Nanobody recognition of a Halococcus DUF2795 protein

The target is a DUF2795 domain-containing protein from Halococcus.

Target sequence: MQEVKLGRIAPVLAELEYPISREAVVDQLGETTVLLADGKVNFGDLIDEANEETFDSHDSLLLETMNLLPRHAVGEPYQSEGEG

Starting nanobody, numbered sequentially along the chain: EVQLVESGGGLVEAGGSLRLSCVASGLTDYIKEMAWFRQVPGQEREFVSHISVRDGSTYYADSVKGRFTISRDNAKNAMYLQMNELKPDDTAVYYCAAALIRLSAVSDPDLWQFWGQGTQVTVSS

Modelled complex:
Amino acid sequence: MQEVKLGRIAPVLAELEYPISREAVVDQLGETTVLLADGKVNFGDLIDEANEETFDSHDSLLLETMNLLPRHAVGEPYQSEGEG
Amino acid sequence: EVQLVESGGGLVEAGGSLRLSCVASGLTDYIKEMAWFRQVPGQEREFVSHISVRDGSTYYADSVKGRFTISRDNAKNAMYLQMNELKPDDTAVYYCAAALIRLSAVSDPDLWQFWGQGTQVTVSS
């Protein structure tokens, strides 16, 4: 089991061999936890929600991963953060 | 993948100006946020400025407000940082960053997915 910060998900996905089935992604990374600004999500649970059964490339899986992330987990404004 | 290439760093006297550029390639249609960070050796990366790709809204760290201006040229997939009234404390390696998802915690470097190689800015007193 590993934890991966959101900013480091792209290199983790780059280590897979493409094309890859959704089931194979879950088999290889399904116990990975993605750390977000205000929470965590299990990567296997996330990818199980994908409509695509096969990912042809790193870019396609990365983009689908970003589309599946919950709104409040990555981008909702929170009082204590975005004041840079 | 997104590739980011910074340029425009250099040596400048205190009170001077520099303009940094960052050109993006790859998944450029999917970039949602872009930012500049900077790093002094032995310290963590420090947030400098952010621009939202969608609506062009900007954010600045307090230490650079009024002196630095971030801008973006959508047609060229380029981001710029105009740095005026430079101080020795601005000396650092400046990094361009991009995210494929909206971020509210823009100052947290661990949330940004893509980074450039960095460009050195040195401000002499």

All structures and effects on binding are computed predictions, not measurements.

1. Against the target, the A105→S/W112→Y candidate is predicted to perform on par with the starting design, which remains the template, the best design so far. Both positions lie in the binder's CDR3 loop, where A105 grazes target A37 and W112 grazes target G7. The pose shifts, but the replacements touch these residues just as lightly, which may be why their added hydroxyl groups count for little.

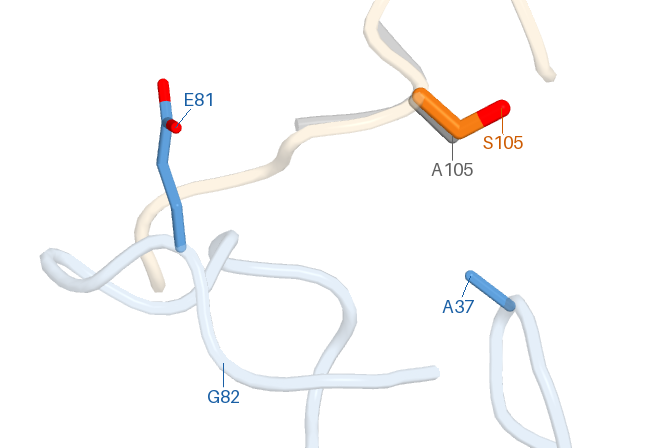
Binder mutation A105→S, with the old side chain in gray, the new one in orange and target A37, E81 and G82 in blue. Each close-up shows one of several predicted models, with close polar atoms joined by dashes; the text goes by what most predictions agree on, which may be fewer bonds.

2. A105→V makes predicted binding about the same, and the template stands. The branched valine reaches farther than alanine and turns a glancing touch on target A37 into real packing, with a shift in pose. Two small nonpolar side chains are natural partners, but this contact alone brings no evident advantage.

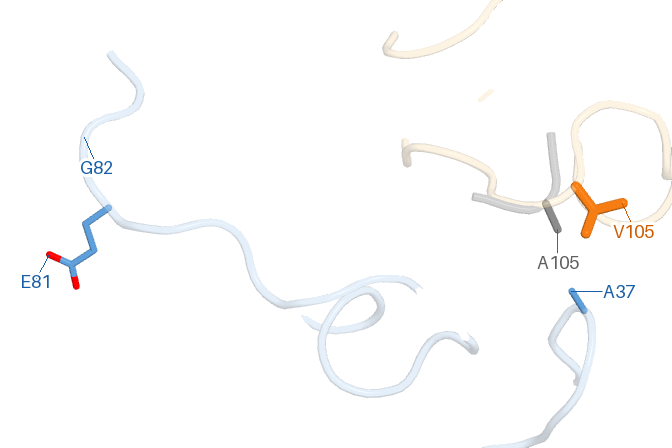
Binder mutation A105→V, with target A37, E81 and G82.

3. Incorporating L111→N/Q113→L is expected to reduce affinity sharply, and both mutations are dropped. In the template's CDR3, L111 lies against target L6, L36 and A37, while Q113 rests on target M66. The candidate has no reliable pose from which to read new contacts. A short, polar asparagine may cover the nonpolar patch poorly, but the change at 113 could also be responsible.

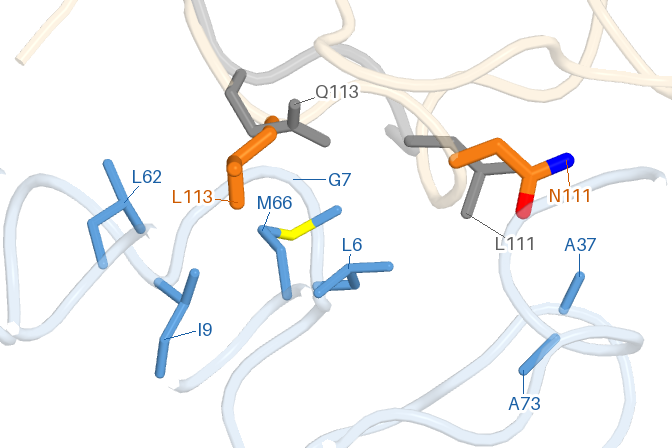
Binder mutations L111→N/Q113→L, with target residues including L6, A37, L62 and M66.

4. R102→G/Q113→E seems to diminish modelled affinity greatly, so the template is kept. Binder R102, in CDR3, only brushes target V74 and G75, whereas binder Q113 packs against target M66. The mutant cannot be placed with confidence. Glycine may loosen the loop, and glutamate would bring a charge beside a nonpolar methionine, but the two effects cannot be separated.

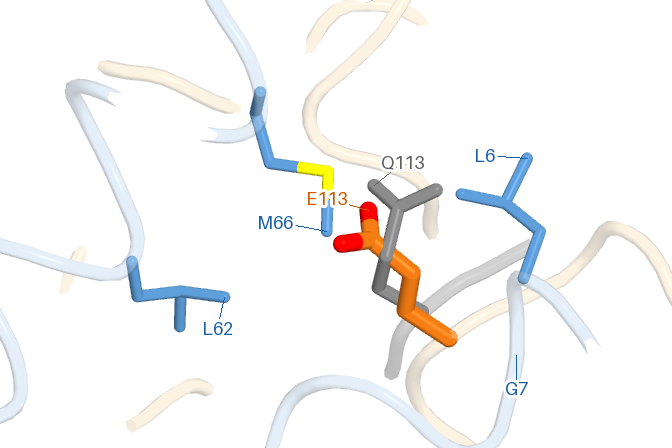
Binder mutation Q113→E, with target L6, G7, L62 and M66.

5. Due to Y59→K/L111→V, the predicted interaction is undermined, and the pair is set aside. Binder Y59, in CDR2, has only a slight contact with target E83. Lysine could in principle pair with that acid, but no dependable pose emerges to support the idea. Valine, shorter than leucine, may fall short of the surface formed by target L6, L36 and A37.

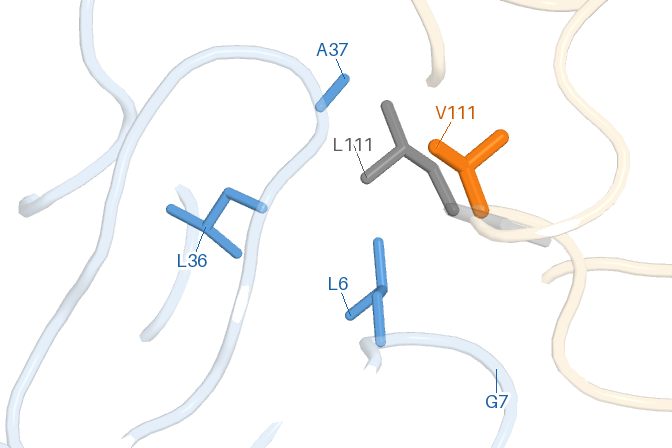
Binder mutation L111→V, with target L6, G7, L36 and A37.

6. The Y30→R/S104→I candidate is predicted to perform far worse than the template and is discarded. Binder Y30, in CDR1, leans on target L63. Binder S104, in CDR3, fits against target G75 and P77 and hydrogen-bonds to the backbone of target E76. The new arrangement is uncertain, but isoleucine adds bulk and lacks a hydroxyl, while arginine puts a charge in place of an aromatic ring. Either could be costly.

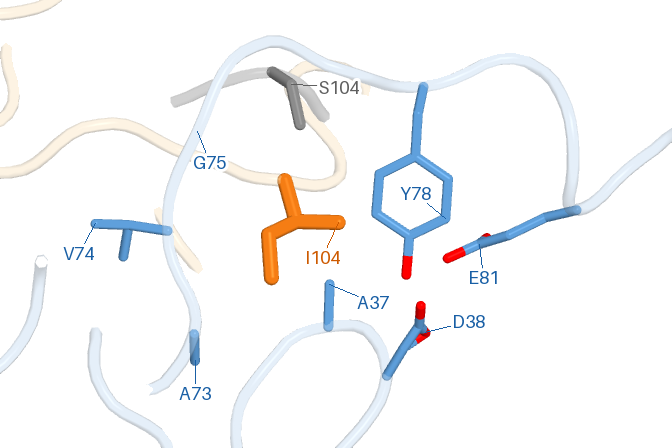
Binder mutation S104→I, with target residues including A37, D38, V74, G75 and Y78.

7. L27→G/S104→A makes computed binding much weaker, and neither mutation is retained. Glycine removes the CDR1 side chain that lies against target D59 and L63. Alanine keeps binder position 104 small but cannot reproduce the serine hydroxyl's bond to the backbone of target E76. No convincing pose remains. Crowding at 104 is an unlikely cause here, which points to the lost packing, the lost hydrogen bond or both.

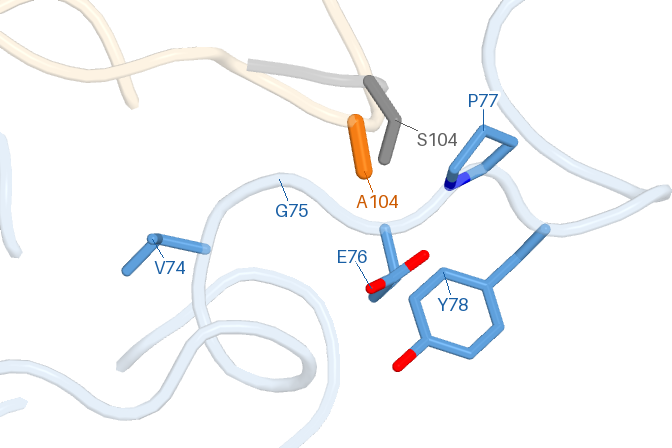
Binder mutation S104→A laid onto the template's pose, with target V74, G75, E76, P77 and Y78.

8. Incorporating L111→F/Q113→R is predicted to reduce affinity severely, leaving the template in place. Phenylalanine preserves the nonpolar character facing target L6, L36 and A37, but is larger and flatter than leucine. Arginine introduces a long, charged side chain where glutamine meets target M66. Poor fit at either site is plausible, although the complex is too uncertain to show it.

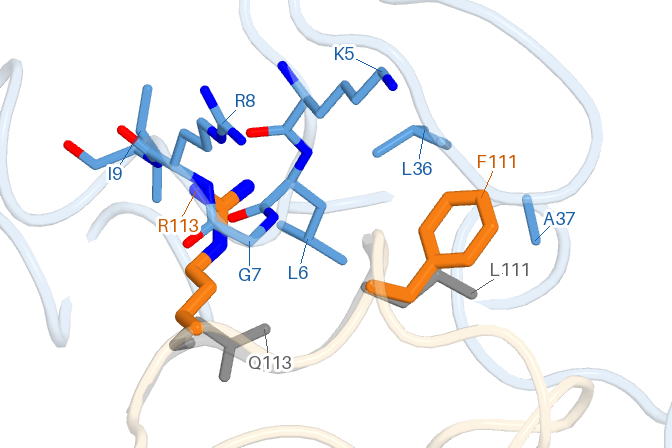
Binder mutations L111→F/Q113→R laid onto the template's pose, with target residues including K5, L6, R8, L36 and A37.

9. I101→T/R102→E seems to enhance predicted affinity, and this candidate becomes the template. In CDR3, I101 contacts target M66, L69 and V74, whereas the smaller threonine keeps only M66. Binder E102 gives up arginine's faint touch on target V74 and G75 and finds no lasting partner. Lost contacts do not explain a gain. The pose shifts, so the pair may let the loop settle more favorably.

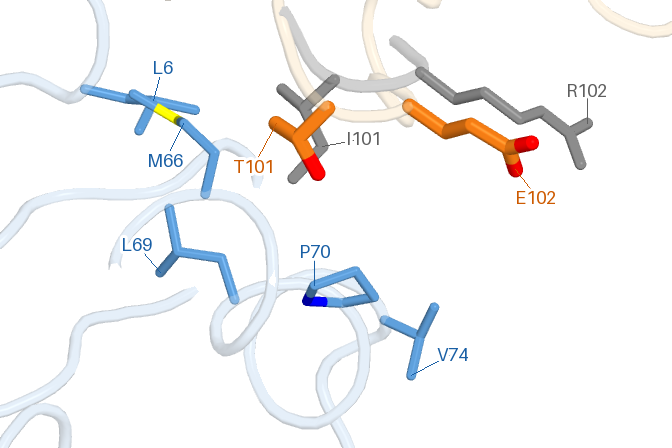
Binder mutations I101→T/R102→E, with target L6, M66, L69, P70 and V74.

10. With W112→Y, the modelled strength of the interaction is essentially undisturbed, and the mutation is not carried forward. Either aromatic ring merely skims target G7, suggesting that ring size matters little here. The pose moves and binder Q113 gains a hydrogen bond to the backbone of target L6, without a clear net benefit.

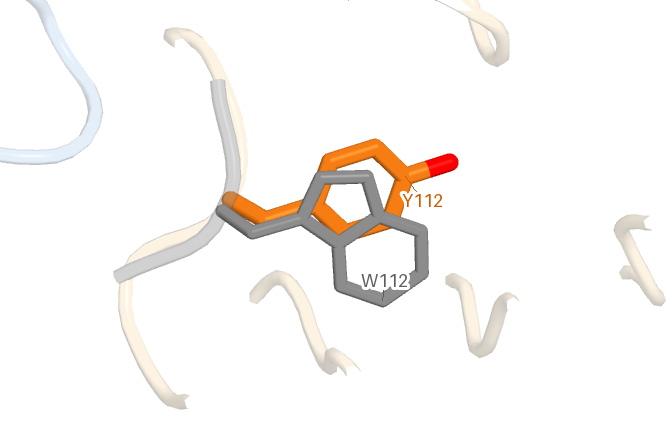
Binder mutation W112→Y, with no target residue near enough to be drawn.

11. Against the target, the L27→N candidate is predicted to fare far worse than the template, so leucine stays. That CDR1 side chain packs against target D59 and L63, and without it the binder has no trustworthy placement. Asparagine is similar in size but polar. This single mutation suggests that the target helix needs a nonpolar partner here, consistent with the glycine in candidate 7.

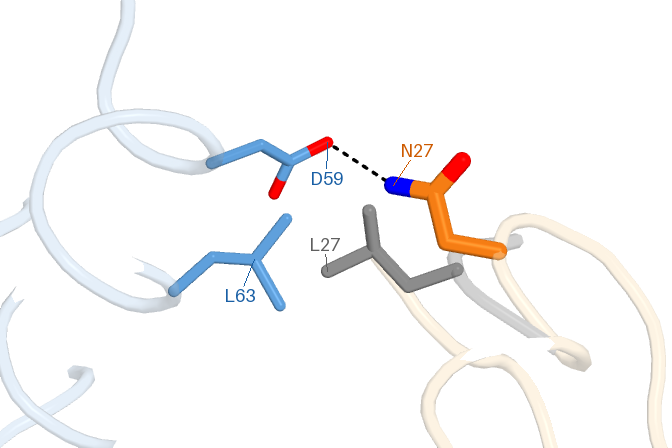
Binder mutation L27→N, with target D59 and L63.

12. L111→E makes predicted binding stronger and enters the template. Before the mutation, binder L111 packs against target L36 and A37. Afterward, in a shifted pose, glutamate keeps the contact with A37 and hydrogen-bonds to its backbone. Its methylene groups can supply packing while its carboxylate accepts the bond, a likely source of the gain. A site that looks nonpolar can thus reward a polar group able to reach the backbone.

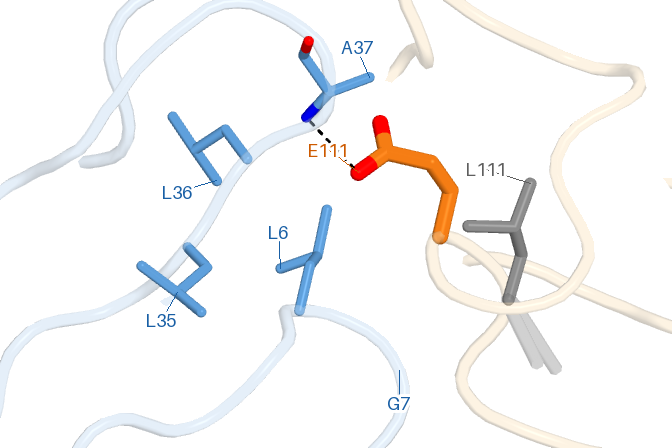
Binder mutation L111→E, with target L6, G7, L35, L36 and A37.

13. Incorporating S107→G is not expected to alter affinity appreciably, and the template keeps serine. Neither residue at this CDR3 position holds a steady contact with the target. Elsewhere, a close approach between the negative charges of binder E1 and target D59 disappears, but any relief appears too small to matter.

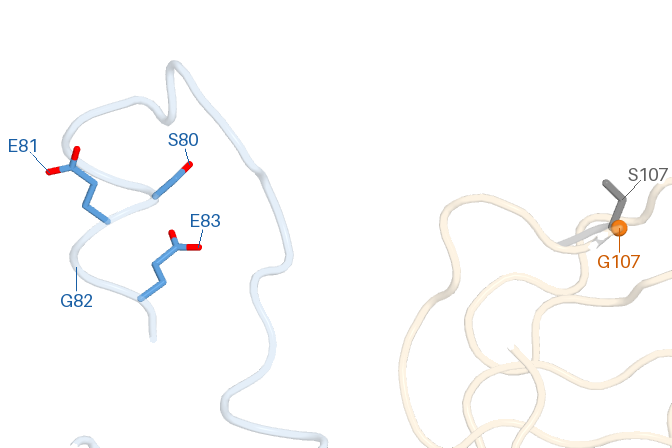
Binder mutation S107→G, with target S80, E81, G82 and E83.

14. E33→D/A99→S/A105→V seems to enhance computed affinity, and all three mutations pass into the template. Binder positions 33, in CDR1, and 99, in CDR3, have no persistent target contact before or after. Valine at 105 replaces light touches on target A37 and Y78 with packing against A37. The same mutation is neutral in candidate 2, so the gain may depend on the altered template or on indirect shaping of the loops by D33 and S99.

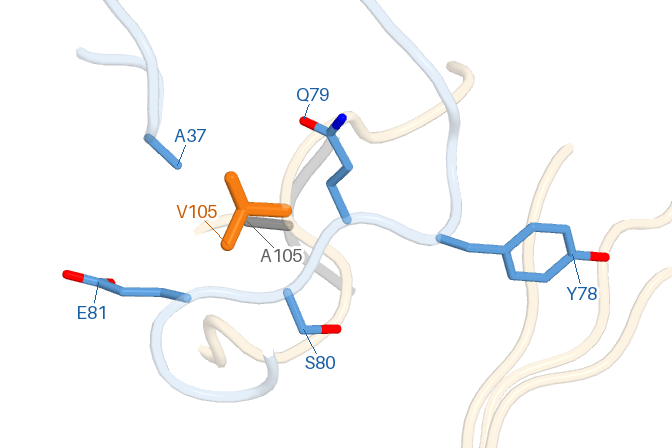
Binder mutation A105→V, with target A37, Y78, Q79, S80 and E81.

15. Due to T101→D/S107→L, the predicted interaction is badly undermined, and the pair is dropped. In the current template, binder T101 packs against target M66 and hydrogen-bonds to its backbone, while binder S107 now rests on target S80. The candidate yields no reliable pose. Aspartate would bring charge beside methionine and cannot donate a hydrogen bond as threonine does, and leucine may crowd S80.

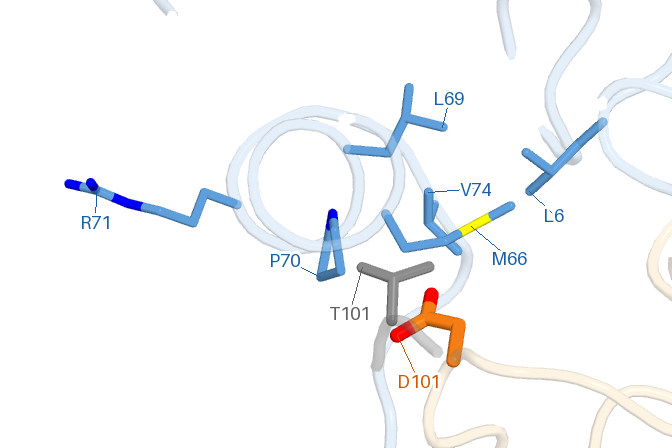
Binder mutation T101→D, with target residues including M66, L69, P70 and R71.

16. The L27→I/Y59→F/E111→I candidate is predicted to perform worse than the template and is not adopted. Binder I27 preserves the packing against target D59 and L63. Binder Y59 by now contacts target Y78, S80 and E83 and hydrogen-bonds to E83. Phenylalanine, lacking the hydroxyl, holds none of these, and binder H50 also loses target Y78. Binder I111 packs against target L6, L36 and A37 but forfeits glutamate's bond to the A37 backbone and its salt bridge with target R71, present in this template. The lost polar links probably outweigh the added packing, though no mutation is isolated.

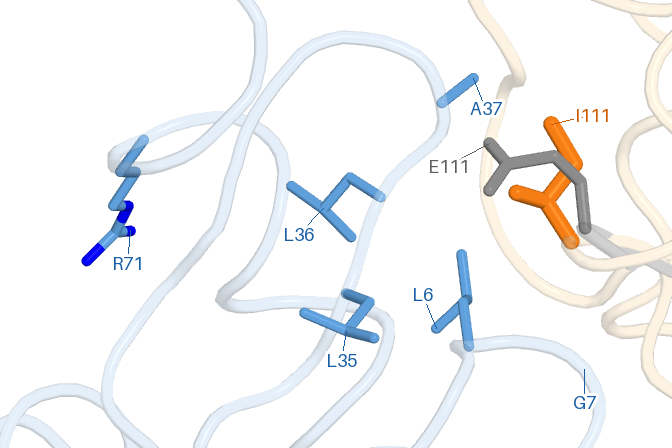
Binder mutation E111→I, with target residues including L6, L36, A37 and R71.

The best design overall is candidate 14, which carries E33→D/A99→S/I101→T/R102→E/A105→V/L111→E. Its interface is modelled with confidence, and it is predicted to bind far better than the starting nanobody.

Final sequence: EVQLVESGGGLVEAGGSLRLSCVASGLTDYIKDMAWFRQVPGQEREFVSHISVRDGSTYYADSVKGRFTISRDNAKNAMYLQMNELKPDDTAVYYCAASLTELSVVSDPDEWQFWGQGTQVTVSS

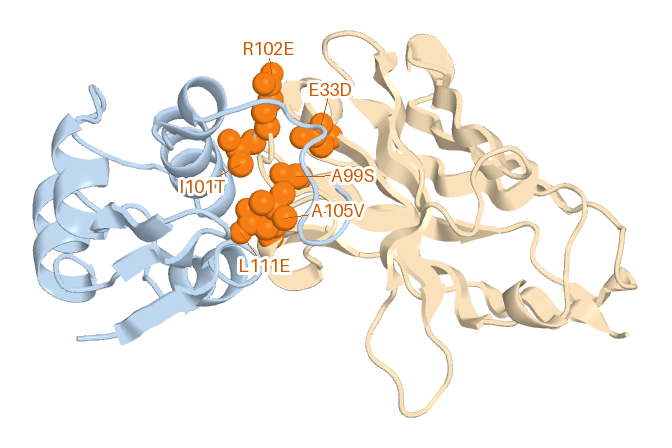
The whole final complex, with the target in pale blue, the binder in pale orange and the side chains that differ from the start as orange spheres.

The predictions favor a binder that covers the target's helical face at L62, L63 and M66 with nonpolar and aromatic side chains, here L27, Y30, L100 and F114. The clearest need is for nonpolar bulk at binder position 27. The uncharged binder residues T101 and Q113 also meet target M66, with threonine adding a hydrogen bond to its backbone.

Around this core, the predictions favor well-placed polar groups. Binder D110 pairs with target K5, and binder E111 engages target R71 and the A37 backbone, while binder V105 packs against A37. Hydroxyls suit binder position 104, which now bonds to target D38 and R71, and position 59, which bonds to target E83. Binder E1 adds hydrogen bonds to target H58 and D59, and binder position 112 accepts either tryptophan or tyrosine.

The change most clearly to avoid is a polar residue such as asparagine at binder position 27. On the weaker evidence of combined mutations, the predictions also disfavor charge at binder positions 101 and 113, loss of the hydroxyl at 59 or 104, and trading glutamate at 111 for a purely nonpolar side chain.